Substitutions in an antibody Fv against an archaeal L-threonylcarbamoyladenylate synthase

Target sequence: MNGLPASAKGGAVFVYPTDTIYGLGCNASSEAAVKKIRRLKKRDKKPFSVIAPGKAWITKNCVVSKRAAAFIKNKLPGPYTVILPLKNKRCVAPSVTNGLETLGVRMPKHWFASVVAEAGVPFVTTSVNLSGGKPMTSLKDAERKVIEAADIVVYEGIKRGKPSKKIFFC

Starting Fv: VH: QVQLVQSGAEVKKPGSSVKVSCKASGYTVRLPQTHWVRQAPGQGLEWMGIIDEAWDATYYNQRFKGRVTITADESTSTAYMELSSLRSEDTAVYYCARTALSPRSFLYWGQGTLVTVSS VL: DIVMTQTPLSLSVTPGQPASISCRSSQSLLDTDGNTYLHWYLQKPGQSPQLLIYKVSNRASGVPDRFSGSGSGTDFTLKISRVEAEDVGVYYCMQSLTEPRTFGQGTKLEIK

The predicted pose of the binder on its target:
């Protein structure tokens, strides 16, 4: 696990565990890495969410109302994606948002969040399986093309959680 | 230029549900948010909730206590608002609205849909 | 919920005269991004609402320059420098600082 933060910062493409389901991700500041994920998910034109390296990153780069601040303080880390207006549009690579002025932000209650925190970068989080496919529960049902294209696959066993709940503060 | 066209007026009995549609046409890039606002006869405007299609996310005014469901079909550029367990006080004109200049102001409005709830 | 209070509730104005409508919020509408999220809408008879002013003082596209908005914090004003017949309708302020979005009660403008 010691090399994971450096690999995340360097733009490696990960398959990684969360508190809910397995994710596909990379350094969200790396346009090259984000485009690699876009190509793997080629039918998906929706924005990607990011794991924040810390709550301070959120307040620096996003518009955080009083209600949003209370939610972030009391509910993150947790199984939520918080949708916020962007204040600093350059805090993520352009292909993360695809021209939108909002960002989905997560802080999973899972040890991988510490990898992202140590890397000090925002980290793309999207589903492993292709659009229309079933969630990855184990390596046996993971999309082979995605597993083969990933630079790092972190596996910790079967995961059958539900996707995070989206909470809108725009 | 965006145009929002809503479904036609409806007459409903108490306890039933209504589903109003809002079809967007024209240039809708960067306008992923649809809001719903209602207006009872002779009364002011009341915000009901929002769907953001880019994030597949919704938020509802708690005054409706879970009676409102907002959905969208991206393939037809149509948003829907369903209000269940209708009461006579739900008689209103229901509007959809979308943002264009700010994600927080309503630049484009549908023509409104009158829903009448009577026994 | 943020309460929005408009005054007056109705206004009867001779054409060519100025008009002024006040909106007060129960808490500041200034957000951490430095913007104040207060908007004005006009609902003409038999029509849907239309945006006039966004973020206190910015006129929406196509809105005549006789309409202006001002204010800060909790106190806001919409002014019409010279009222015309086409200005009749109900004016609403709205806050979008926080959910639920809330409107003032409306101010009905009539020609005298």
């Amino acid at each position: 696990m010691n090399g994971l933060p450096a690999s995340a910062k360097g733009g490696a493409v990960f398959v990684y565990p969360t508190d809910t389901i397995y994710g596909l991700g990379c350094n969200a500041s790396s346009e090259a890495a984000v485009k690699k994920i876009r190509r793997l998910k080629k039918r998906d034109k929706k924005p990607f969410s990011v794991i924040a390296p810390g709550k301070a990153w959120i307040t620096k780069n996003c518009v955080v109302s009083k209600r949003a601040a209370a939610f972030i303080k009391n509910k993150l880390p947790g199984p939520y994606t918080v949708i916020l207006p962007l204040k600093n549009k350059r805090c993520v690579a352009p292909s993360v948002t695809n021209g939108l002025e909002t960002l989905g932000v997560r802080m999973p209650k899972h040890w991988f969040a510490s990898v992202v925190a140590e890397a000090g970068v925002p980290f793309v989080t999207t589903s492993v399986n292709l659009s229309g496919g079933k969630p990855m529960t184990s390596l046996k049902d993971a999309e082979r093309k995605v597993i083969e294209a990933a630079d790092i696959v972190v596996y910790e066993g079967i995961k059958r959680g539900k996707p995070s709940k989206k909470i809108f503060f725009c | 230029q965006v145009q929002l066209v809503q479904s036609g007026a409806e007459v409903k009995k108490p306890g039933s549900s209504v589903k109003v549609s809002c079809k967007a046409s024209g240039y809708t890039v960067r306008l992923p948010q649809t809001h719903w606002v209602r207006q009872a006869p002779g009364q002011g405007l009341e915000w009901m909730g929002i769907i953001d299609e880019a994030w597949d996310a919704t938020y509802y005014n708690q005054r409706f206590k879970g009676r409102v469901t907002i959905t969208a079909d991206e393939s037809t550029s149509t948003a829907y608002m369903e209000l269940s367990s209708l009461r006579s006080e739900d008689t209103a004109v229901y509007y959809c609205a979308r943002t264009a200049l700010s994600p927080r102001s309503f630049l484009y409005w549908g023509q409104g849909t009158l829903v009448t709830v009577s026994s | 919920d943020i309460v929005m209070t408009q005054t007056p509730l109705s206004l009867s104005v001779t054409p060519g005269q100025p008009a002024s409508i006040s909106c007060r919020s129960s808490q500041s509408l200034l957000d951490t991004d430095g913007n104040t999220y207060l908007h004005w809408y006009l609902q003409k008879p038999g029509q849907s609402p239309q945006l006039l002013i966004y973020k206190v003082s910015n006129r929406a596209s196509g809105v005549p320059d006789r309409f202006s908005g001002s204010g800060s914090g909790t106190d806001f004003t919409l002014k019409i420098s010279r009222v015309e017949a086409e200005d009749v309708g109900v004016y609403y302020c709205m806050q979008s600082l926080t959910e639920p979005r809330t409107f003032g009660q409306g101010t009905k403008l009539e020609i005298k």

The target is L-threonylcarbamoyladenylate synthase from Archaea, and the site consists mostly of strands and loops. Binder residues are marked HC (heavy chain) or LC (light chain), and unmarked residues belong to the target. Numbering is sequential along each chain and follows no antibody scheme.

In the starting design, HC Trp55 of CDR-H2 lies against Pro47, Phe48, Ser49, Ile83, Thr102, Leu103 and Gly104. HC Asp56 and the framework residue HC Glu74 form salt bridges with Lys46, while HC Ile50, HC Asp52 and HC Ala57 meet Phe168. The light chain reaches Val63, Val64, Arg67 and the terminal Cys170.

All binding outcomes here come from predictions of the interface, and the structures too are computed, not measured. Each variant is made from and compared with the baseline, the best design so far.

1. Q: What happens with HC p.Trp55Lys and LC p.Asp31Asn together? A: Predicted binding is far weaker, and the starting design stays the baseline. Besides its broad packing, HC Trp55 hydrogen-bonds to Thr102 and, through its backbone, to Lys166. LC Asp31 in CDR-L1 only grazes Val63 and Ser65. The variant cannot be placed reliably on the target. A flexible, charged lysine is probably a poor replacement for a flat indole ring, though the substitutions are not separated.

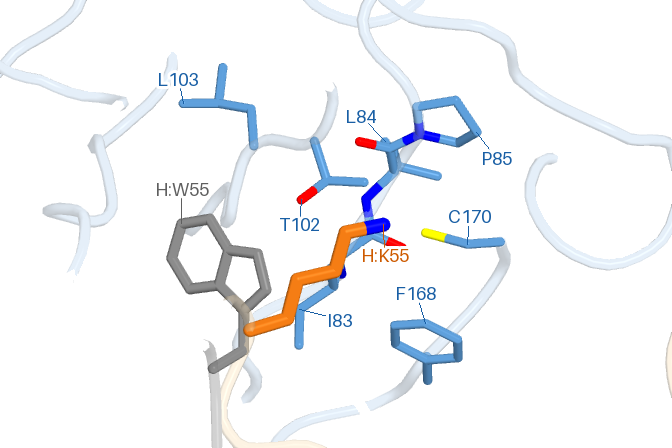
HC p.Trp55Lys laid onto the earlier design's pose, with the old side chain gray, the new one orange and target residues, including Ile83, Thr102 and Leu103, blue. These views use one predicted model apiece and draw its polar contacts as dashes; the text follows the consensus of the predictions, so the two can differ.

2. Q: How does HC p.Trp55Ser fare alongside LC p.Glu99Trp? A: It ranks far lower and is dropped. No dependable pose emerges. Serine is probably too small to cover the surface under HC Trp55, but new bulk at LC position 99 in CDR-L3, where glutamate brushes Arg67 and the target's tail, could also contribute.

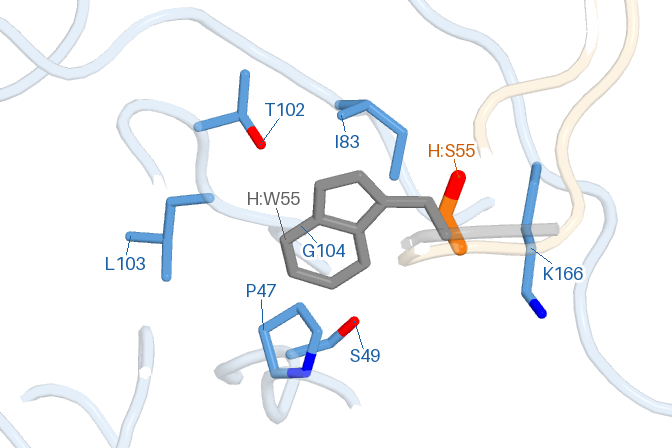
HC p.Trp55Ser among target residues including Pro47, Ile83 and Thr102.

3. Q: What is the effect of HC p.Arg104Tyr with LC p.Thr98Glu? A: The pair is predicted to be severely damaging, so the baseline stands. HC Arg104 in CDR-H3 lightly touches Val63, Pro85 and Cys170, and LC Thr98 in CDR-L3 hydrogen-bonds to Arg67. Glutamate might seem a natural partner for Arg67, but the variant has no trustworthy pose to inspect, and neither substitution can be singled out.

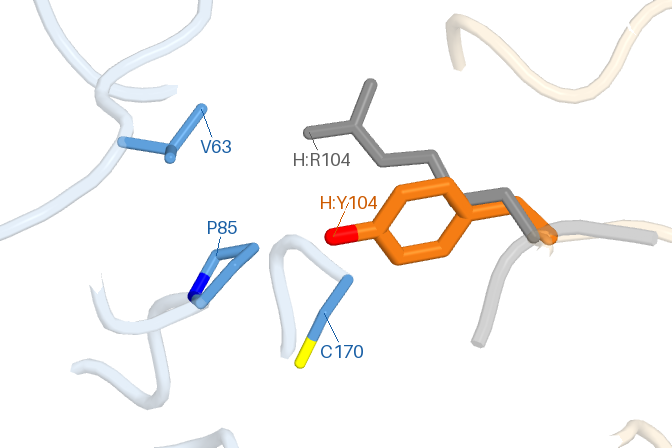
HC p.Arg104Tyr with target Val63, Pro85 and Cys170.

4. Q: What does HC p.Leu101Val do on its own? A: Computed binding goes up, and this variant becomes the baseline. The leucine in CDR-H3 has no consistent contact, whereas valine rests against Glu101 and Thr102 and makes a backbone hydrogen bond to Glu101. HC Ser102 also gains a hydrogen bond to Glu101. In this setting the loop seems to settle better, outweighing the lost packing of HC Ala54 with Pro47 and of HC Trp55 with Phe48 and Ser49.

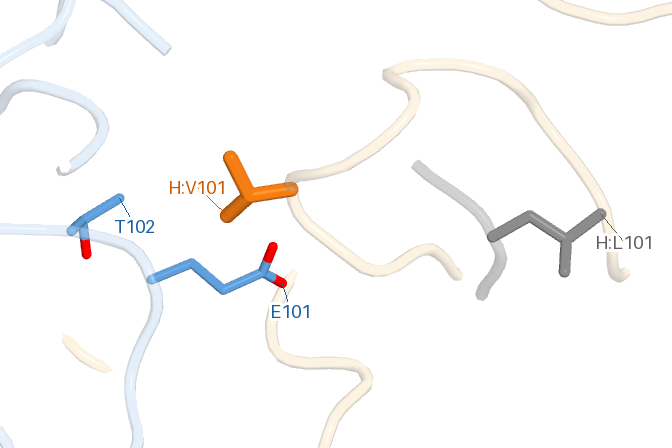
HC p.Leu101Val beside target Glu101 and Thr102, with the earlier binder laid onto the variant's pose.

5. Q: What follows from HC p.Ala100Ser plus LC p.Glu99Gln? A: The variant comes out ahead in the prediction, and both substitutions join the baseline. HC position 100 in CDR-H3 only skims Glu101 with either residue. LC Glu99 has marginal contacts, but LC Gln99 lies against Phe168 and hydrogen-bonds to Arg67 through its backbone. HC Trp55 recovers Phe48 and Ser49, and HC Val101 reaches Cys170, although the hydrogen bonds just gained with Glu101 are lost. A neutral amide may suit the aromatic ring better than a carboxylate does, but neither substitution is tested alone.

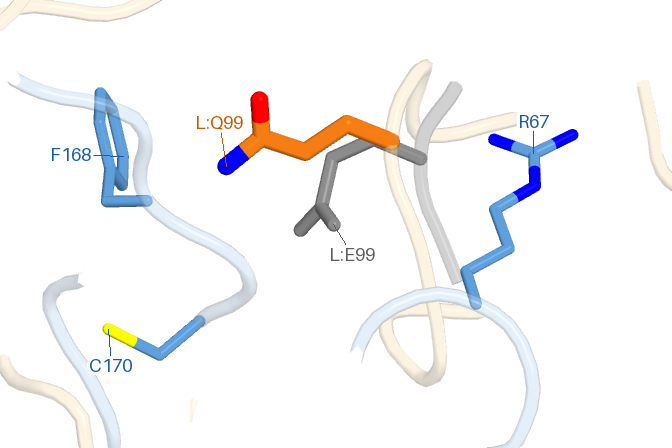
LC p.Glu99Gln with target Arg67, Phe168 and Cys170.

6. Q: How do HC p.Thr58Ser and HC p.Ser102Leu affect the design? A: It ranks lower, and neither is kept. HC position 58 in CDR-H2 loses its faint touch on Phe168. HC Leu102 retains the backbone hydrogen bond that serine makes to Glu101 and adds packing there, while HC Val101 regains its own bond. These added contacts do not explain the decline.

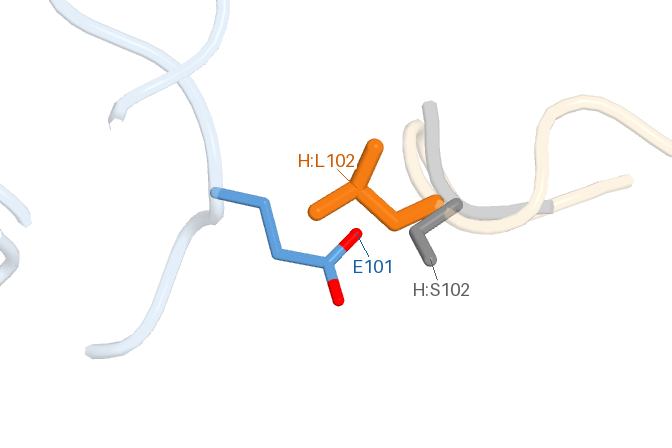
HC p.Ser102Leu next to target Glu101.

7. Q: What about HC p.Gln33Phe alone? A: Computed binding goes down sharply, and the glutamine stays. This CDR-H1 residue hardly meets Cys170, yet with phenylalanine the complex has no reliable arrangement. The ring may crowd neighbouring loops or remove a polar interaction that supports them.

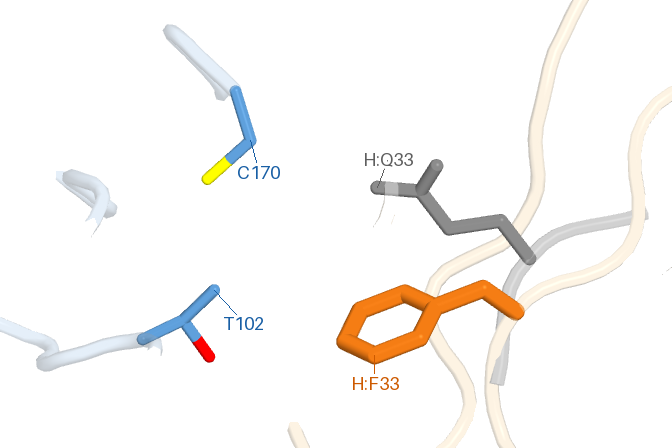
HC p.Gln33Phe with target Thr102 and Cys170.

8. Q: Where does HC p.Tyr59Val leave the design? A: The substitution is predicted to be tolerated, ranking about the same, and is not carried forward. Both side chains at this CDR-H2 position lean on Phe168, although HC Ala54 loses contact with Leu100 in the variant. A smaller nonpolar group apparently serves here as well as an aromatic ring.

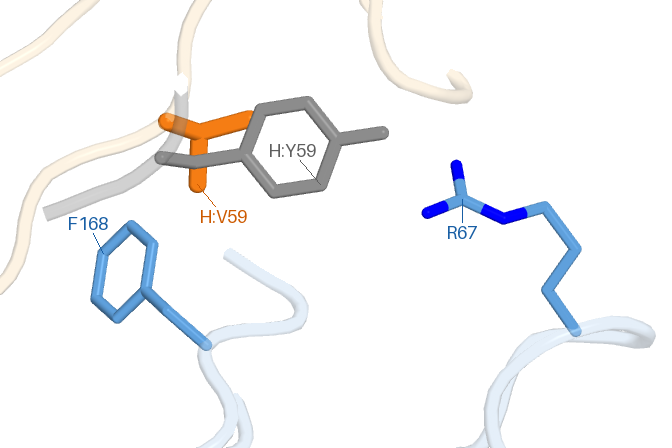
HC p.Tyr59Val with target Arg67 and Phe168.

9. Q: What comes of combining HC p.Glu53Asp and HC p.Ser102Thr? A: Predicted binding is essentially unchanged, and so the baseline holds. HC position 53 in CDR-H2 bonds to Lys46 through its backbone, which the shorter acid still does. HC Thr102 keeps the backbone bond to Glu101 and adds a side-chain hydrogen bond, and HC Arg104 now meets Cys170. Both substitutions preserve the original chemistry, which fits the level result.

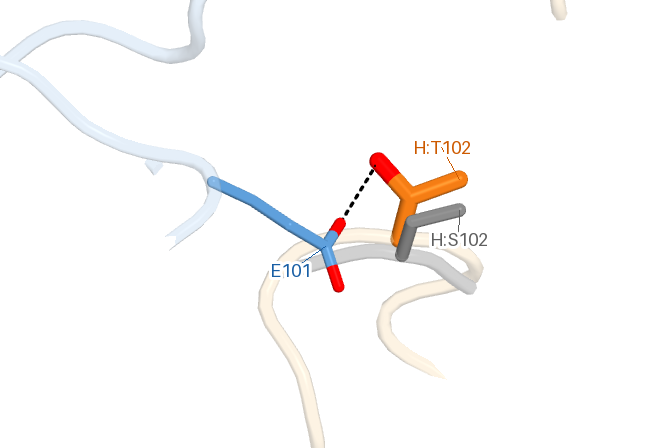
HC p.Ser102Thr next to target Glu101.

10. Q: How does the design respond to HC p.Ala57Leu with LC p.Arg101Pro? A: It falls far behind in the prediction, and both are discarded. HC Leu57 in CDR-H2 reaches Lys166 as well as Phe168, and LC Thr32 picks up Lys66. However, HC Ile50 leaves Phe168, and HC Trp55 leaves Phe48 and Ser49. In CDR-L3, proline removes the hydrogen bond from LC Arg101 to the Cys170 backbone. Crowding by leucine, the missing bond or a proline-constrained loop could each be responsible.

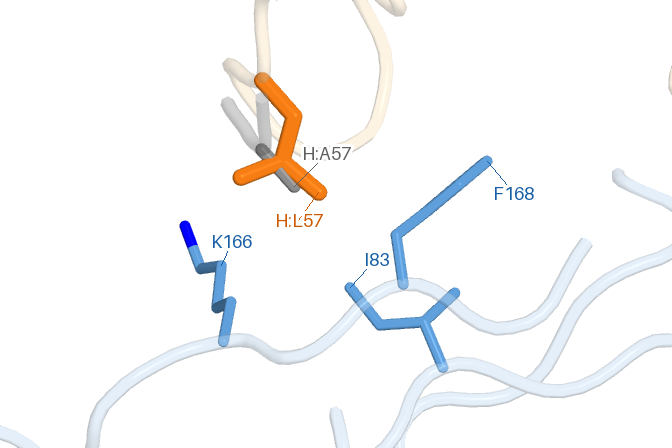
HC p.Ala57Leu with target Ile83, Lys166 and Phe168.

11. Q: What do HC p.Ser100Tyr and HC p.Ser102Asp do together? A: Predicted binding is weaker, so both serines remain. HC Tyr100 finds no lasting contact, HC Asp102 lacks the backbone bond to Glu101, and HC Val101 comes away from Cys170. Repulsion between the aspartate and Glu101 is plausible, as is displacement of the loop by tyrosine.

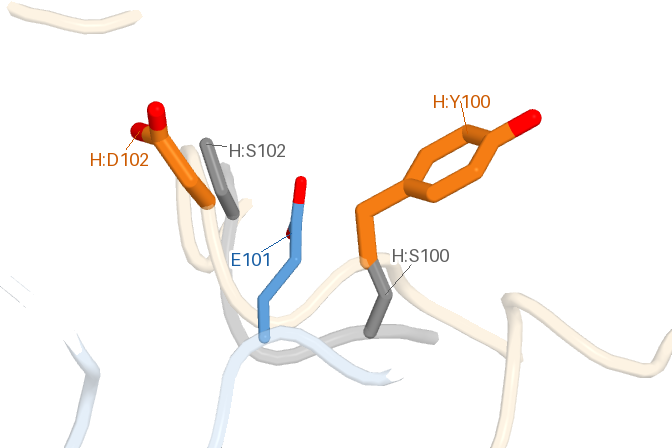
HC p.Ser102Asp and HC p.Ser100Tyr with target Glu101.

12. Q: What if HC p.Tyr59Trp accompanies HC p.Ser102Leu? A: This variant ranks lower and is set aside. Tryptophan meets Phe168, as tyrosine does. Leucine again adds packing against Glu101, and HC Val101 again gains a backbone bond there. The resemblance to variant 6 casts suspicion on the shared leucine, without isolating it.

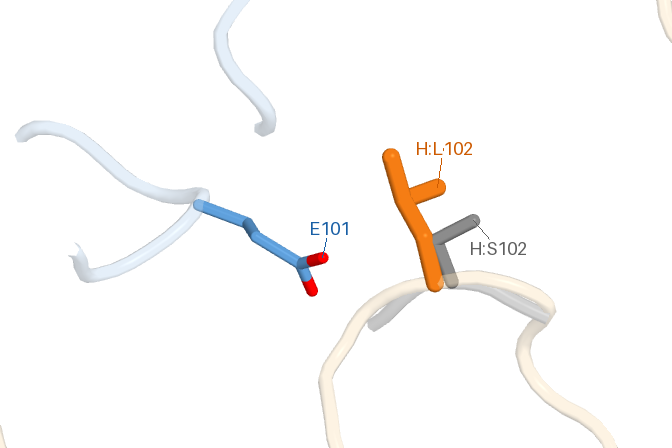
HC p.Ser102Leu in this variant, with target Glu101.

13. Q: What is the result of HC p.Trp55Asp by itself? A: It is predicted to be highly damaging, and the tryptophan stays. The variant yields no credible pose, and this time no partner substitution shares the blame. A short, charged side chain presumably cannot replace the indole's packing against Pro47, Ile83, Leu103 and their neighbours, and would be costly to bury.

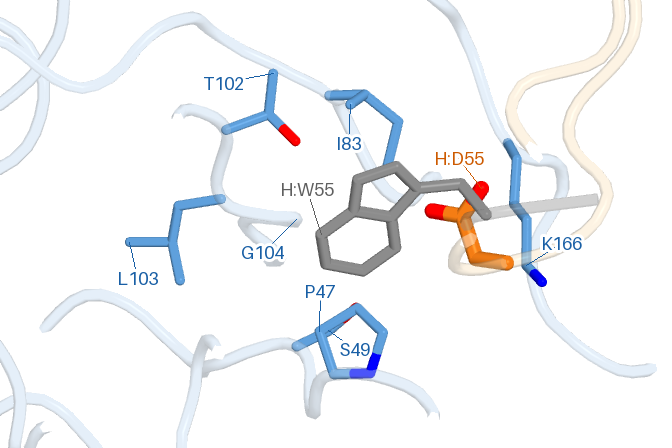
HC p.Trp55Asp among target residues including Pro47, Ile83 and Leu103.

14. Q: How does HC p.Tyr59Trp fare with HC p.Arg104Lys? A: Computed binding goes down steeply, leaving the baseline in place. HC Trp59 still contacts Phe168, but HC Lys104 loses the arginine's slight touch on Pro85, and HC Ser102 loses its backbone bond to Glu101. Arginine may help shape CDR-H3, which would also fit variant 3, though it is never replaced alone.

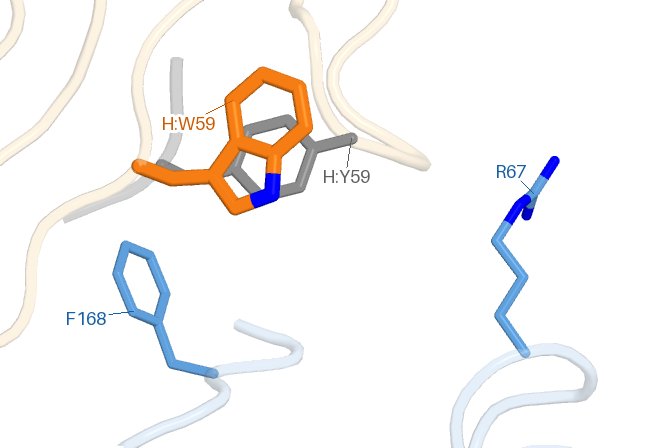
HC p.Tyr59Trp with target Arg67 and Phe168.

15. Q: What does HC p.Ser102Met change? A: The variant comes out behind in the prediction and is not kept. Methionine preserves the backbone bond and adds packing against Glu101, while HC Ala54 slips off Leu100. As a lone substitution, it suggests that a larger nonpolar side chain is ill suited beside this charged target residue, even when it makes more contact.

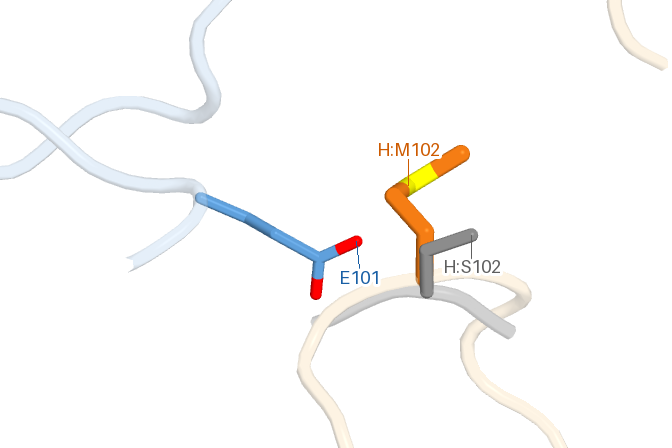
HC p.Ser102Met next to target Glu101.

16. Q: What happens when HC p.Val101Leu restores the starting residue? A: It ranks about level, and valine stays in the baseline. Leucine keeps Thr102 and Cys170 and trades Glu101 for Pro85. HC Arg104 gains packing with Cys170, and LC Gln99 with Phe169 and Cys170, while LC Arg101 loses its hydrogen bond. Valine's advantage in variant 4 therefore seems to depend on context, since the substitutions from variant 5 are now present.

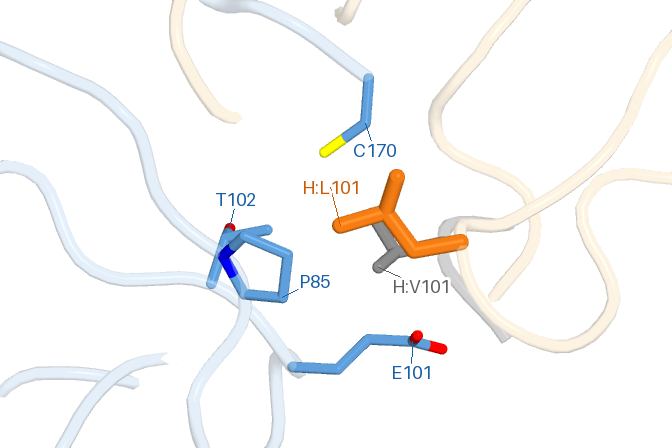
HC p.Val101Leu with target Pro85, Glu101, Thr102 and Cys170.

17. Q: What is the effect of HC p.Ala54Trp with HC p.Ser102Tyr? A: Predicted binding is weaker, and neither is adopted. HC Trp54 in CDR-H2 adds Pro47 to alanine's contact with Leu100, but HC Tyr102 loses the backbone bond and merely grazes Glu101. Bulk at HC position 102 is a likely cause, although the tryptophan may contribute.

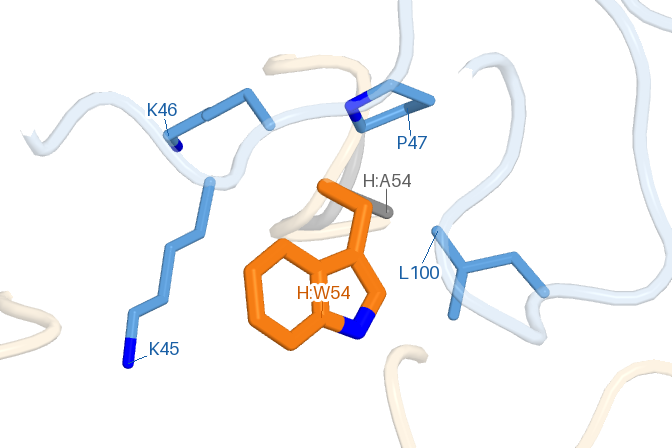
HC p.Ala54Trp with target Lys45, Lys46, Pro47 and Leu100.

The best design overall is variant 5, carrying HC p.Ala100Ser, HC p.Leu101Val and LC p.Glu99Gln. It ranks far higher than the starting design, and its interface is predicted with moderate confidence.

Final Fv: VH: QVQLVQSGAEVKKPGSSVKVSCKASGYTVRLPQTHWVRQAPGQGLEWMGIIDEAWDATYYNQRFKGRVTITADESTSTAYMELSSLRSEDTAVYYCARTSVSPRSFLYWGQGTLVTVSS VL: DIVMTQTPLSLSVTPGQPASISCRSSQSLLDTDGNTYLHWYLQKPGQSPQLLIYKVSNRASGVPDRFSGSGSGTDFTLKISRVEAEDVGVYYCMQSLTQPRTFGQGTKLEIK

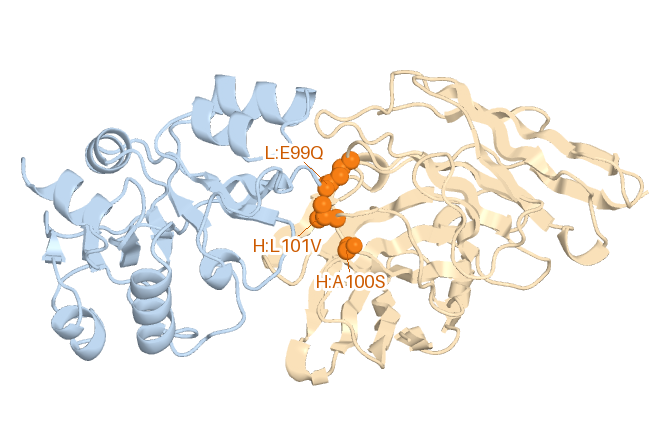
The whole final complex, with the target pale blue, the binder pale orange and the side chains that differ from the start as orange spheres.

Against this target, the predictions most clearly favor tryptophan at HC position 55, covering the patch around Pro47, Ile83 and Leu103 and hydrogen-bonding to Thr102. Nearby, the best design pairs the acids HC Asp56 and HC Glu74 with Lys46, although neither is varied. It surrounds Phe168 with uncharged side chains: HC Ile50, HC Ala57, LC Gln99 and HC Tyr59, where valine also serves.

In CDR-H3, the predictions favor an aliphatic residue at HC position 101, with valine matching or beating leucine, and a small hydroxyl residue at HC position 102 beside Glu101. The light chain completes the interface, with LC Thr32 and LC Asp33 at Val64 and Val63, LC Thr98 bonding to Arg67, and LC Arg101 to the Cys170 backbone.

The predictions argue against small or charged replacements for HC Trp55, phenylalanine at HC position 33, and bulky or possibly acidic residues at HC position 102. On the weaker evidence of paired substitutions, they also favor leaving HC Ala57, HC Arg104, LC Thr98 and LC Arg101 as they are.